Interviewer: The target is a DUF4304 domain-containing protein from Herbaspirillum.

Its sequence: MIEKTKFKKIFGEVFSGSGFAKKGQRWLLPGKDAIVVVNLQKSDFAEKFYVNIGIWLRALGESEFPQENHCQIQVRLGSLFAEHVSLIDKACSLELAEQSDIDELLTILRERLVPFCRLSLTLEGLRQHAEAKLFVGALIFKQARDLLEIA

The starting minibinder: DEQELIIRALKLYLKRRRENGPDDDDDPDSPFGPYNEYDIEQAQRILNALERGDLDVSGVVDNIPDLEDFIEEVQ

Co-folded model of the target and the binder:
């Protein structure tokens, strides 16, 4: 069990320590071909958060601080790293999470998500992610599919 | 078909979220504000894109909170 404010603080410290810029409740990493956006989305139906990742492709439009839900590529952390989905769901459930769940989530964020975000800043990196099947559970607009050469 | 089912679920989702307004457990520090505007905007943008043919259905359920409950309801 964890307080909402404490969870948000711990979550945000990963991204502040990894070079993301905070804009409101979003963490942004601007790059050559894309801007990566990470946010928390609260469930209306339970005391839990969803970790969302948006990727805004600069070739498809101009935006400086895109909202995650406006990005041409959108994916949840649990869909991105499906082998960890049960842990991610538990760690993000404010009433159920134990400290060890949160510690494991932080490890995933630092060791898997942040490198994913950094590689996502170029079209080549995004194409490598697509080749690695990381976008299977992602929401991808057709113009983005064309740019990434996804069938 | 699956796309028609998801479109129906999104329309119900939007109707319910607009009728009910923000959650009474309002947190001013919420990344989605004291209001459900983020969720409504997300669902509306996805619905419009599906209807325009700019987005296929893959990934929609995984990216809208609790949409599965509305899919079950419209079946």
């Amino acid at each position: 069990m964890i307080e909402k404010t404490k969870f948000k603080k711990i979550f945000g410290e990963v991204f502040s320590g990894s070079g993301f810029a905070k804009k409101g409740q979003r963490w942004l990493l601007p790059g050559k071909d894309a801007i990566v956006v990470v946010n928390l989305q609260k469930s209306d139906f339970a005391e839990k958060f969803y970790v969302n990742i948006g990727i805004w492709l600069r070739a498809l439009g101009e935006s400086e601080f895109p909202q995650e839900n406006h990005c041409q590529i959108q994916v949840r952390l649990g869909s991105l790293f499906a082998e960890h989905v049960s842990l991610i769901d538990k760690a993000c459930s404010l009433e159920l999470a134990e400290q060890s769940d949160i510690d494991e989530l932080l490890t995933i964020l630092r060791e898997r998500l942040v490198p994913f975000c950094r590689l996502s800043l170029t079209l080549e990196g995004l194409r490598q992610h697509a080749e690695a099947k990381l976008f299977v559970g992602a929401l991808i607009f057709k113009q983005a599919r064309d740019l990434l050469e996804i069938a | 078909d699956e796309q028609e089912l998801i479109i129906r679920a999104l329309k119900l989702y939007l109707k319910r979220r607009r009728e009910n307004g923000p959650d009474d457990d309002d947190d001013p520090d919420s990344p989605f504000g004291p209001y459900n505007e983020y969720d409504i905007e997300q669902a509306q943008r996805i619905l419009n894109a599906l209807e325009r043919g700019d987005l296929d259905v893959s990934g929609v359920v995984d990216n809208i909170p609790d949409l599965e409950d509305f899919i079950e309801e419209v079946q």

Designer: All structures and binding effects here are computed predictions rather than measurements.

Interviewer: The first candidate makes four swaps in the binder: Ser30Thr, Glu41Arg, Arg45Leu and Val60Ala. What happens?

Designer: They are predicted to be strongly deleterious. In the parent, the best design so far, Glu41 and Arg45 on helix 2 rest against target His70, with Glu41 hydrogen-bonding to it. Reversing that residue's charge may hurt, but the candidate has no reliable binding geometry to inspect.

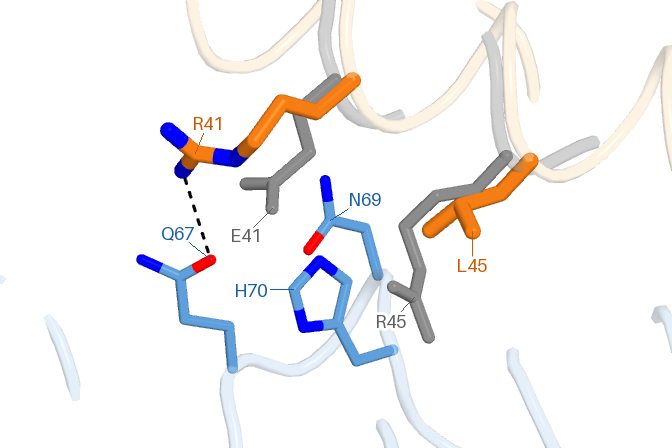
Glu41Arg and Arg45Leu near target Asn69 and His70, with old side chains gray, new ones orange and target residues blue. These views use one predicted model apiece and draw its polar contacts as dashes; some don't hold up in repeat predictions, and the text doesn't count them.

Interviewer: What about the loop swaps Phe32Arg and Ser58Val?

Designer: This pair is predicted to be beneficial and becomes the parent. Arg32 brushes target Gln67, while Val58, like the serine, only grazes target Val136, Ala138, Leu139 and Arg145. Such faint contacts don't explain the gain.

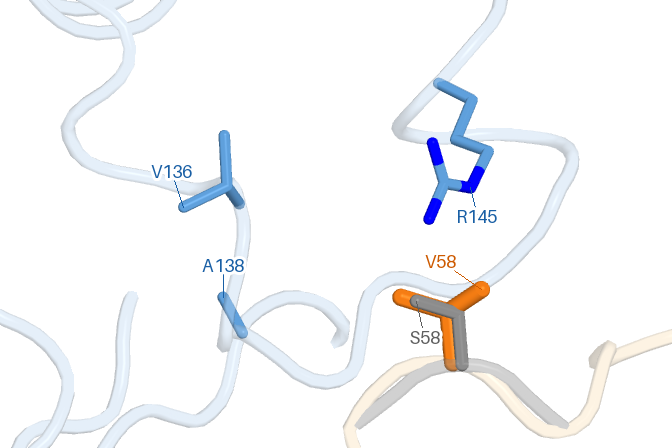
Ser58Val beside target Val136, Ala138 and Arg145.

Interviewer: And Arg17Asp, Asp29Phe, Tyr38Glu and Asp39Ala?

Designer: The prediction is strongly deleterious. Tyr38 on helix 2 hydrogen-bonds to target Asn39, Glu68 and Asn69 and packs against Gln41; glutamate, lacking the ring, probably cannot fill that role. Binder position 39 also loses its hydrogen bond to target Gln41, and position 17 its salt bridge to target Asp44.

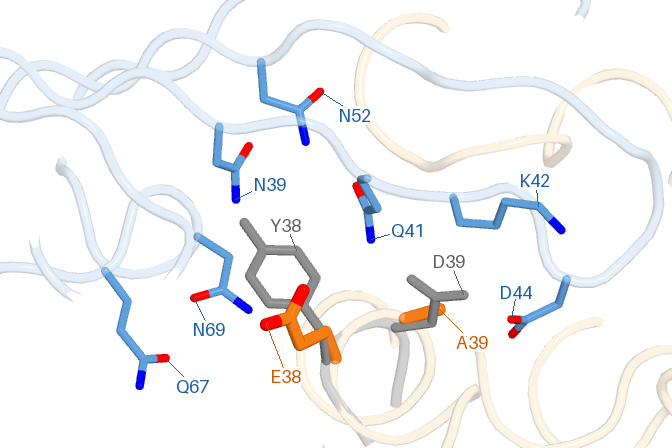
Tyr38Glu and Asp39Ala near target Asn39, Gln41, Asp44 and Asn69.

Interviewer: How do Arg17Tyr and Arg32Tyr fare?

Designer: They are predicted to be deleterious. On helix 1, Tyr17 replaces the salt bridge to target Asp44 with a hydrogen bond, and Tyr32 finds no lasting partner. Both remove a positive charge, and either could be responsible.

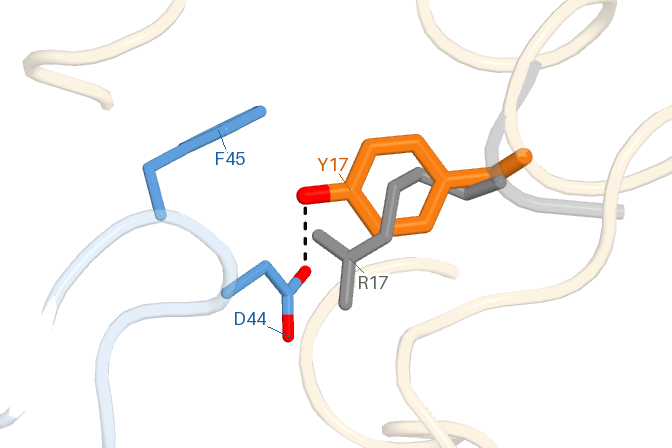
Arg17Tyr beside target Asp44 and Phe45.

Interviewer: Next come Ile46Val and Gly59Met.

Designer: A strongly deleterious effect is predicted. Valine, one carbon shorter, loses most of helix 2's packing on target Leu139. Met59 adds contact with target Gly137 and Ala138, but replacing a flexible glycine may strain the binder's loop, whose backbone bond from Gly53 to target Lys142 disappears.

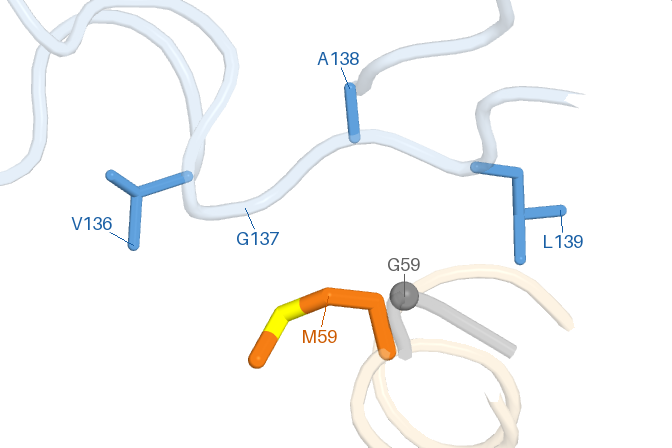
Gly59Met beside target Gly137, Ala138 and Leu139.

Interviewer: What of Arg45Ala, Leu55Ile, Val58Phe and Ile64Val?

Designer: Together they are predicted to be highly deleterious. Ile55 still packs on target Leu139 and Phe141, but Ala45 no longer reaches target His70, and Phe58 only skims target Ala138. Binder Tyr38 and Glu41 each lose a hydrogen bond to target Asn69, suggesting that helix 2 sits less snugly.

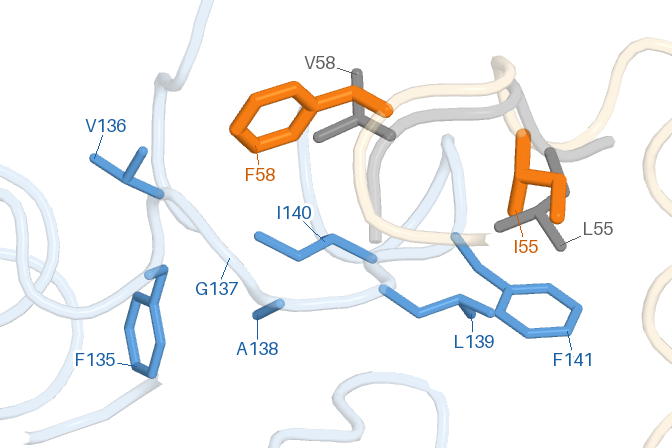
Leu55Ile and Val58Phe near target Ala138, Leu139 and Phe141.

Interviewer: And Asp25Glu, Glu41Asp, Gln42Met and Asp56Ser?

Designer: These are predicted to be strongly deleterious, with no dependable placement on the target. The parent's Glu41 hydrogen-bonds to target Asn69 and His70, and its Gln42 to target Gln41. Aspartate may be too short, and methionine lacks the polar amide.

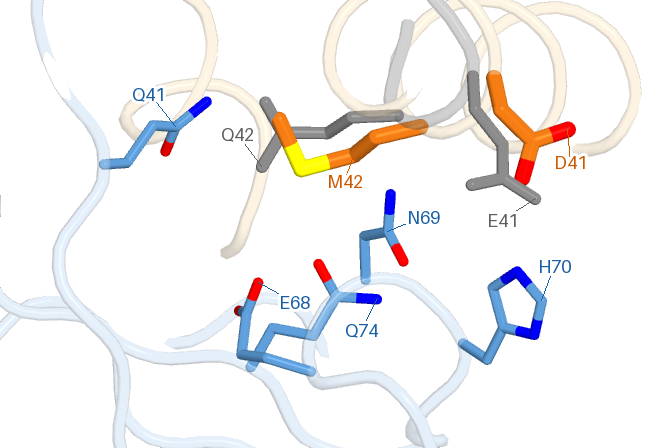
Gln42Met and Glu41Asp, overlaid on the parent's pose, near target Gln41, Asn69 and His70.

Interviewer: What do Pro31Leu, Asp54Glu and Pro65Asp do?

Designer: The trio is predicted to be beneficial, and all three carry forward. In a binder loop, Pro65 only packs, whereas Asp65 hydrogen-bonds to target Ser43, Tyr50 and the Asp44 backbone while lying against Phe45. Leu31 extends its packing from target Gln25 to Asn39, Leu40 and Gln41, and Glu54 keeps the backbone bond to target Lys142. Either the new bonds or the broader packing could help.

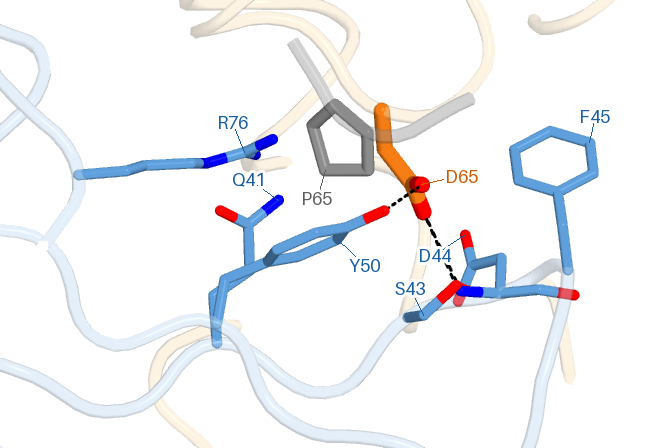
Pro65Asp among target Ser43, Asp44, Phe45 and Tyr50.

Interviewer: How about Asp27Glu with Asp39Tyr?

Designer: That combination is predicted to be strongly deleterious. Tyr39 packs on target Gln41 and Asp44 and bonds to the Lys42 backbone, but gives up the hydrogen bond to Gln41. Its bulk may disturb binder Tyr38, which loses bonds to target Asn39 and Asn69. Glu27 loses a marginal contact with target lysines.

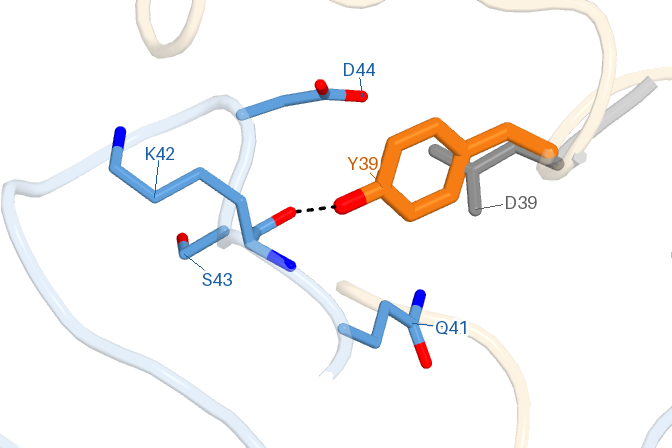
Asp39Tyr beside target Gln41, Lys42 and Asp44.

Interviewer: And Leu31His, Leu55Tyr and Asp65Val?

Designer: The predicted effect is severely deleterious. Val65 packs on target Phe45 and Tyr50, but its nonpolar side chain cannot supply aspartate's hydrogen bonds. His31 loses leucine's broad packing, and Tyr55 trades target Leu139 for Ile140, so the blame may be shared.

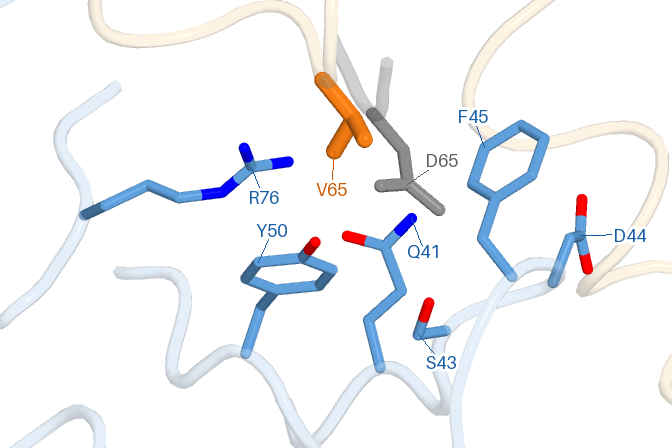
Asp65Val near target Ser43, Phe45 and Tyr50.

Interviewer: What happens with Tyr38Ser, Ala49Met and Asp65Phe?

Designer: They are predicted to be strongly deleterious. Ser38 keeps none of tyrosine's contacts, and Phe65 merely packs on target Gln41, while Met49 still meets target Phe141. The binder shifts, plausibly because two hydrogen-bond networks vanish together.

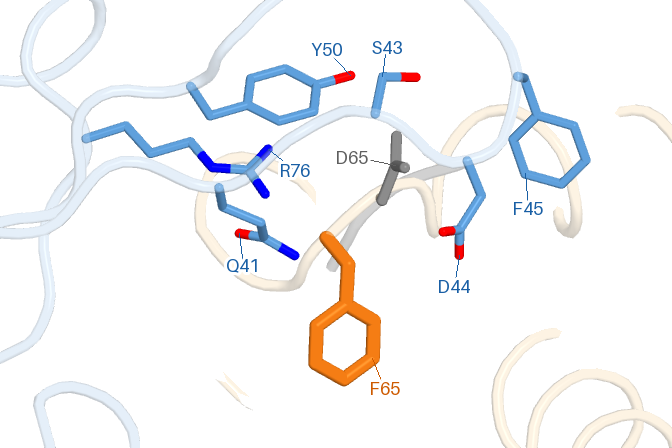
Asp65Phe near target Gln41, Ser43 and Tyr50.

Interviewer: Then Arg17His, Ser30Glu and Asn63Met?

Designer: This set is predicted to be neutral, so the parent stays. His17 loses the salt bridge to target Asp44, while Glu30 forms new ones with target Lys4 and Lys8. Loop residue Met63 adds packing along the target strand from Gln74 to Arg76. Gains and losses may cancel.

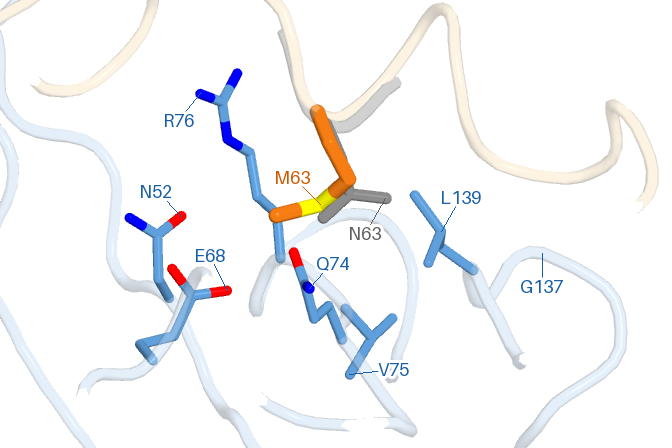
Asn63Met beside target Gln74, Val75, Arg76 and Leu139.

Interviewer: What about Tyr35Arg, Arg45Ile, Ala49Gly and Asp66Gly?

Designer: The four are predicted to be beneficial and give the new parent. Ile45 keeps helix 2 packed on target His70, and binder Glu41 regains its hydrogen bond to target Asn69. Arg35, Gly49 and Gly66 all touch the target less than their predecessors, so the contacts explain little. A less negative binder might suit target Asp44.

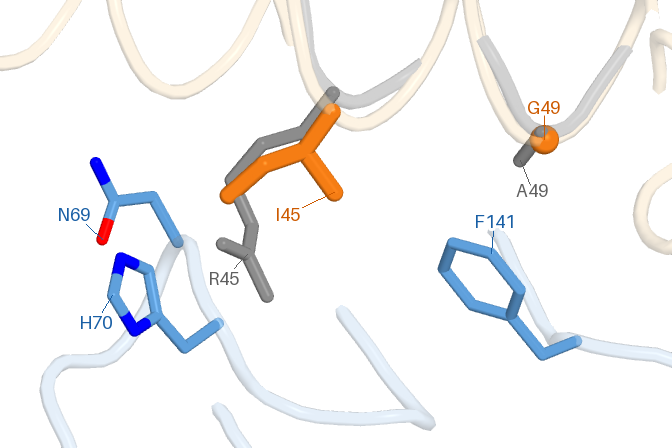
Arg45Ile and Ala49Gly near target Asn69, His70 and Phe141.

Interviewer: And Glu41Thr, Gly49Ile and Asp65Leu?

Designer: These come out strongly deleterious in the prediction. Thr41 loses the hydrogen bonds to target Asn69 and His70, and Leu65 replaces aspartate's network with packing on target Tyr50 and Arg76. Ile49 packs on target Phe141, but binder Tyr38 loses several bonds. Added hydrophobic contact seems a poor substitute here.

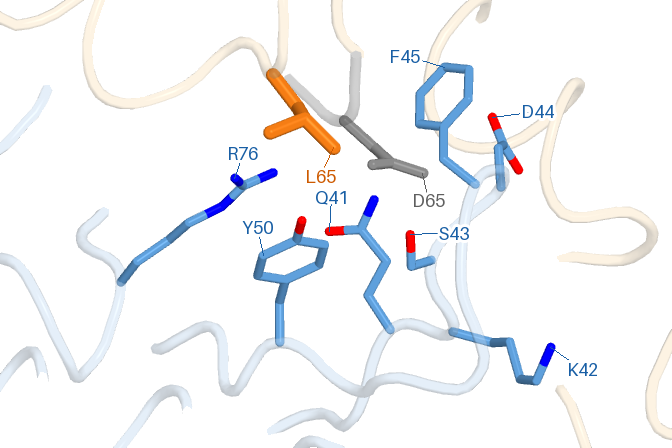
Asp65Leu near target Ser43, Tyr50 and Arg76.

Interviewer: How do Glu41Leu, Glu54Tyr and Asn63Trp compare?

Designer: They too are predicted to be strongly deleterious. Leu41 cannot reproduce glutamate's hydrogen bonds, though Tyr54 keeps its backbone bond and Trp63 adds packing on target Val75. The binder moves, perhaps to accommodate tryptophan, and its Tyr38 loses bonds to target Asn39 and Asn69.

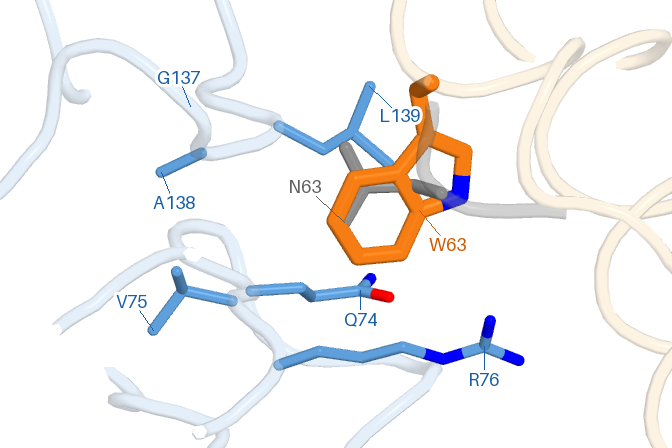
Asn63Trp near target Gln74, Val75 and Leu139, with the parent overlaid on the new pose.

Interviewer: What of Gln42His with Glu54Leu?

Designer: The prediction is neutral. His42, like glutamine, packs on target Asn69 and hydrogen-bonds to Gln74. Position 54 bonds to target Lys142 through its backbone, which leucine can also do. Binder Glu41 loses its bond to target Asn69 without evident cost.

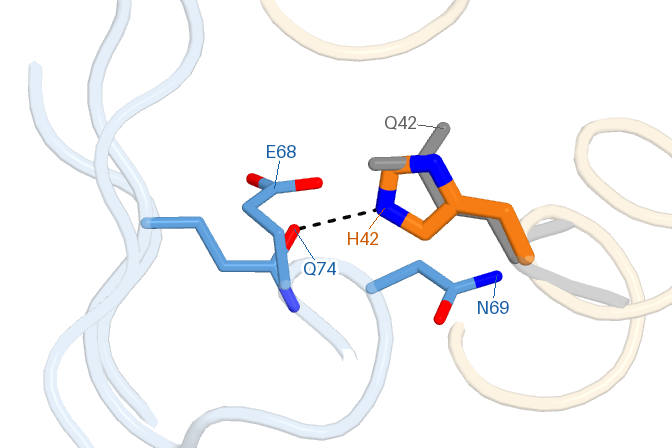
Gln42His beside target Asn69 and Gln74.

Interviewer: And Arg17Lys, Asp62Pro and Ile64Tyr?

Designer: A strongly deleterious result is predicted. Lys17 keeps the salt bridge to target Asp44 but stops packing on Phe45, and Tyr64 remains peripheral. Pro62 loses the backbone bond to target Arg76; proline lacks an amide hydrogen and restricts the backbone, so it may reshape the loop.

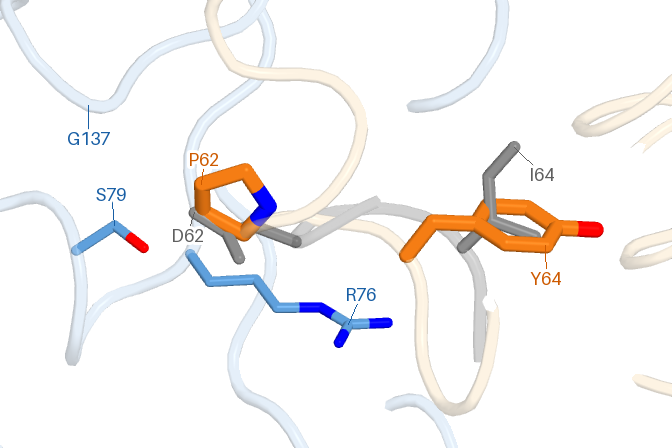
Asp62Pro and Ile64Tyr near target Arg76, Ser79 and Gly137.

Interviewer: How about Arg17Ser, Glu41Leu, Asp56Ser and Asn63His?

Designer: They are predicted to be deleterious. His63 gains hydrogen bonds to target Glu68, Gln74 and Arg76. Those apparently don't offset losing Glu41's hydrogen bonds and two salt bridges, from Arg17 to target Asp44 and from Asp56 to target Arg145.

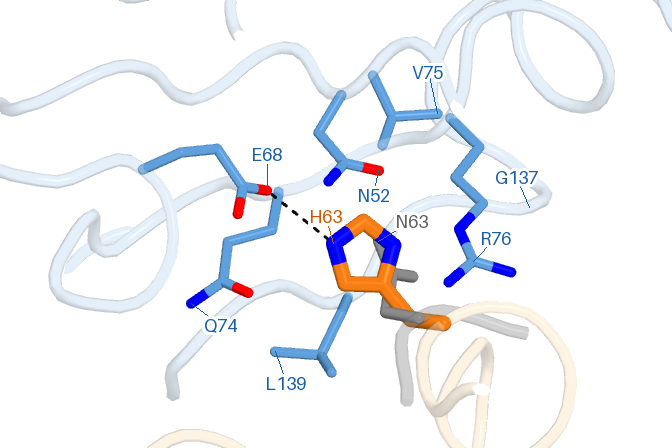
Asn63His among target Glu68, Gln74 and Arg76.

Interviewer: And Gln42His with Asp62Glu?

Designer: This pair is predicted to be neutral. His42 again preserves the contacts with target Asn69 and Gln74, and Glu62 keeps the backbone bond to target Arg76. Both seem able to do their predecessors' jobs.

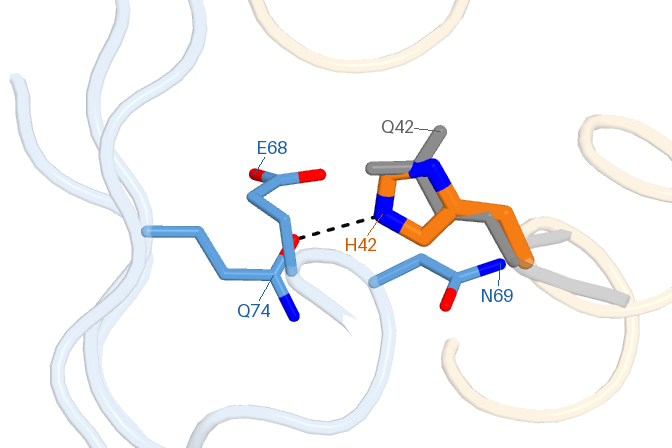
Gln42His near target Glu68, Asn69 and Gln74.

Interviewer: Which design is best overall?

Designer: The current parent, carrying Pro31Leu, Phe32Arg, Tyr35Arg, Arg45Ile, Ala49Gly, Asp54Glu, Ser58Val, Pro65Asp and Asp66Gly. It is predicted to be far better than the start, with a confidently modelled interface.

Its sequence: DEQELIIRALKLYLKRRRENGPDDDDDPDSLRGPRNEYDIEQAQIILNGLERGELDVVGVVDNIDGLEDFIEEVQ

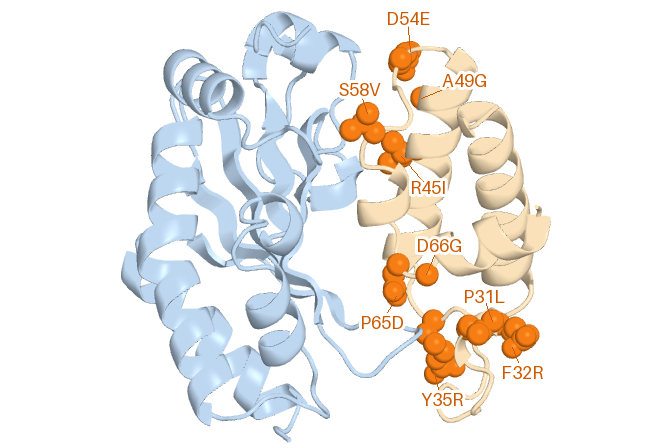
The final complex, target pale blue and binder pale orange, with side chains that differ from the start as orange spheres.

Interviewer: What does this target want from a binder?

Designer: Swaps always come in groups, so single-position lessons are inferences. The predictions favor a polar core on binder helix 2: Tyr38 bonding to target Asn39, Glu68 and Asn69, Asp39 to target Gln41, Glu41 to target His70, and glutamine or histidine at 42 to target Gln74. They also favor Asp65, a small hydrogen-bond acceptor for target Ser43 and Tyr50.

Around these, they favor aliphatic packing: binder Ile45 on target His70, Ile46 on target Leu139, and Leu55 on target Leu139 and Phe141. Binder Arg17 and Asp56 complement target Asp44 and Arg145, although Arg17 appears replaceable when other contacts grow. Position 54 works through its backbone and tolerates different side chains.

The predictions argue against replacing Tyr38, Asp39 or Glu41, and against hydrophobic residues at 65, proline at 62 or a shorter side chain at 46. Extra packing is not expected to repay the loss of the central hydrogen bonds.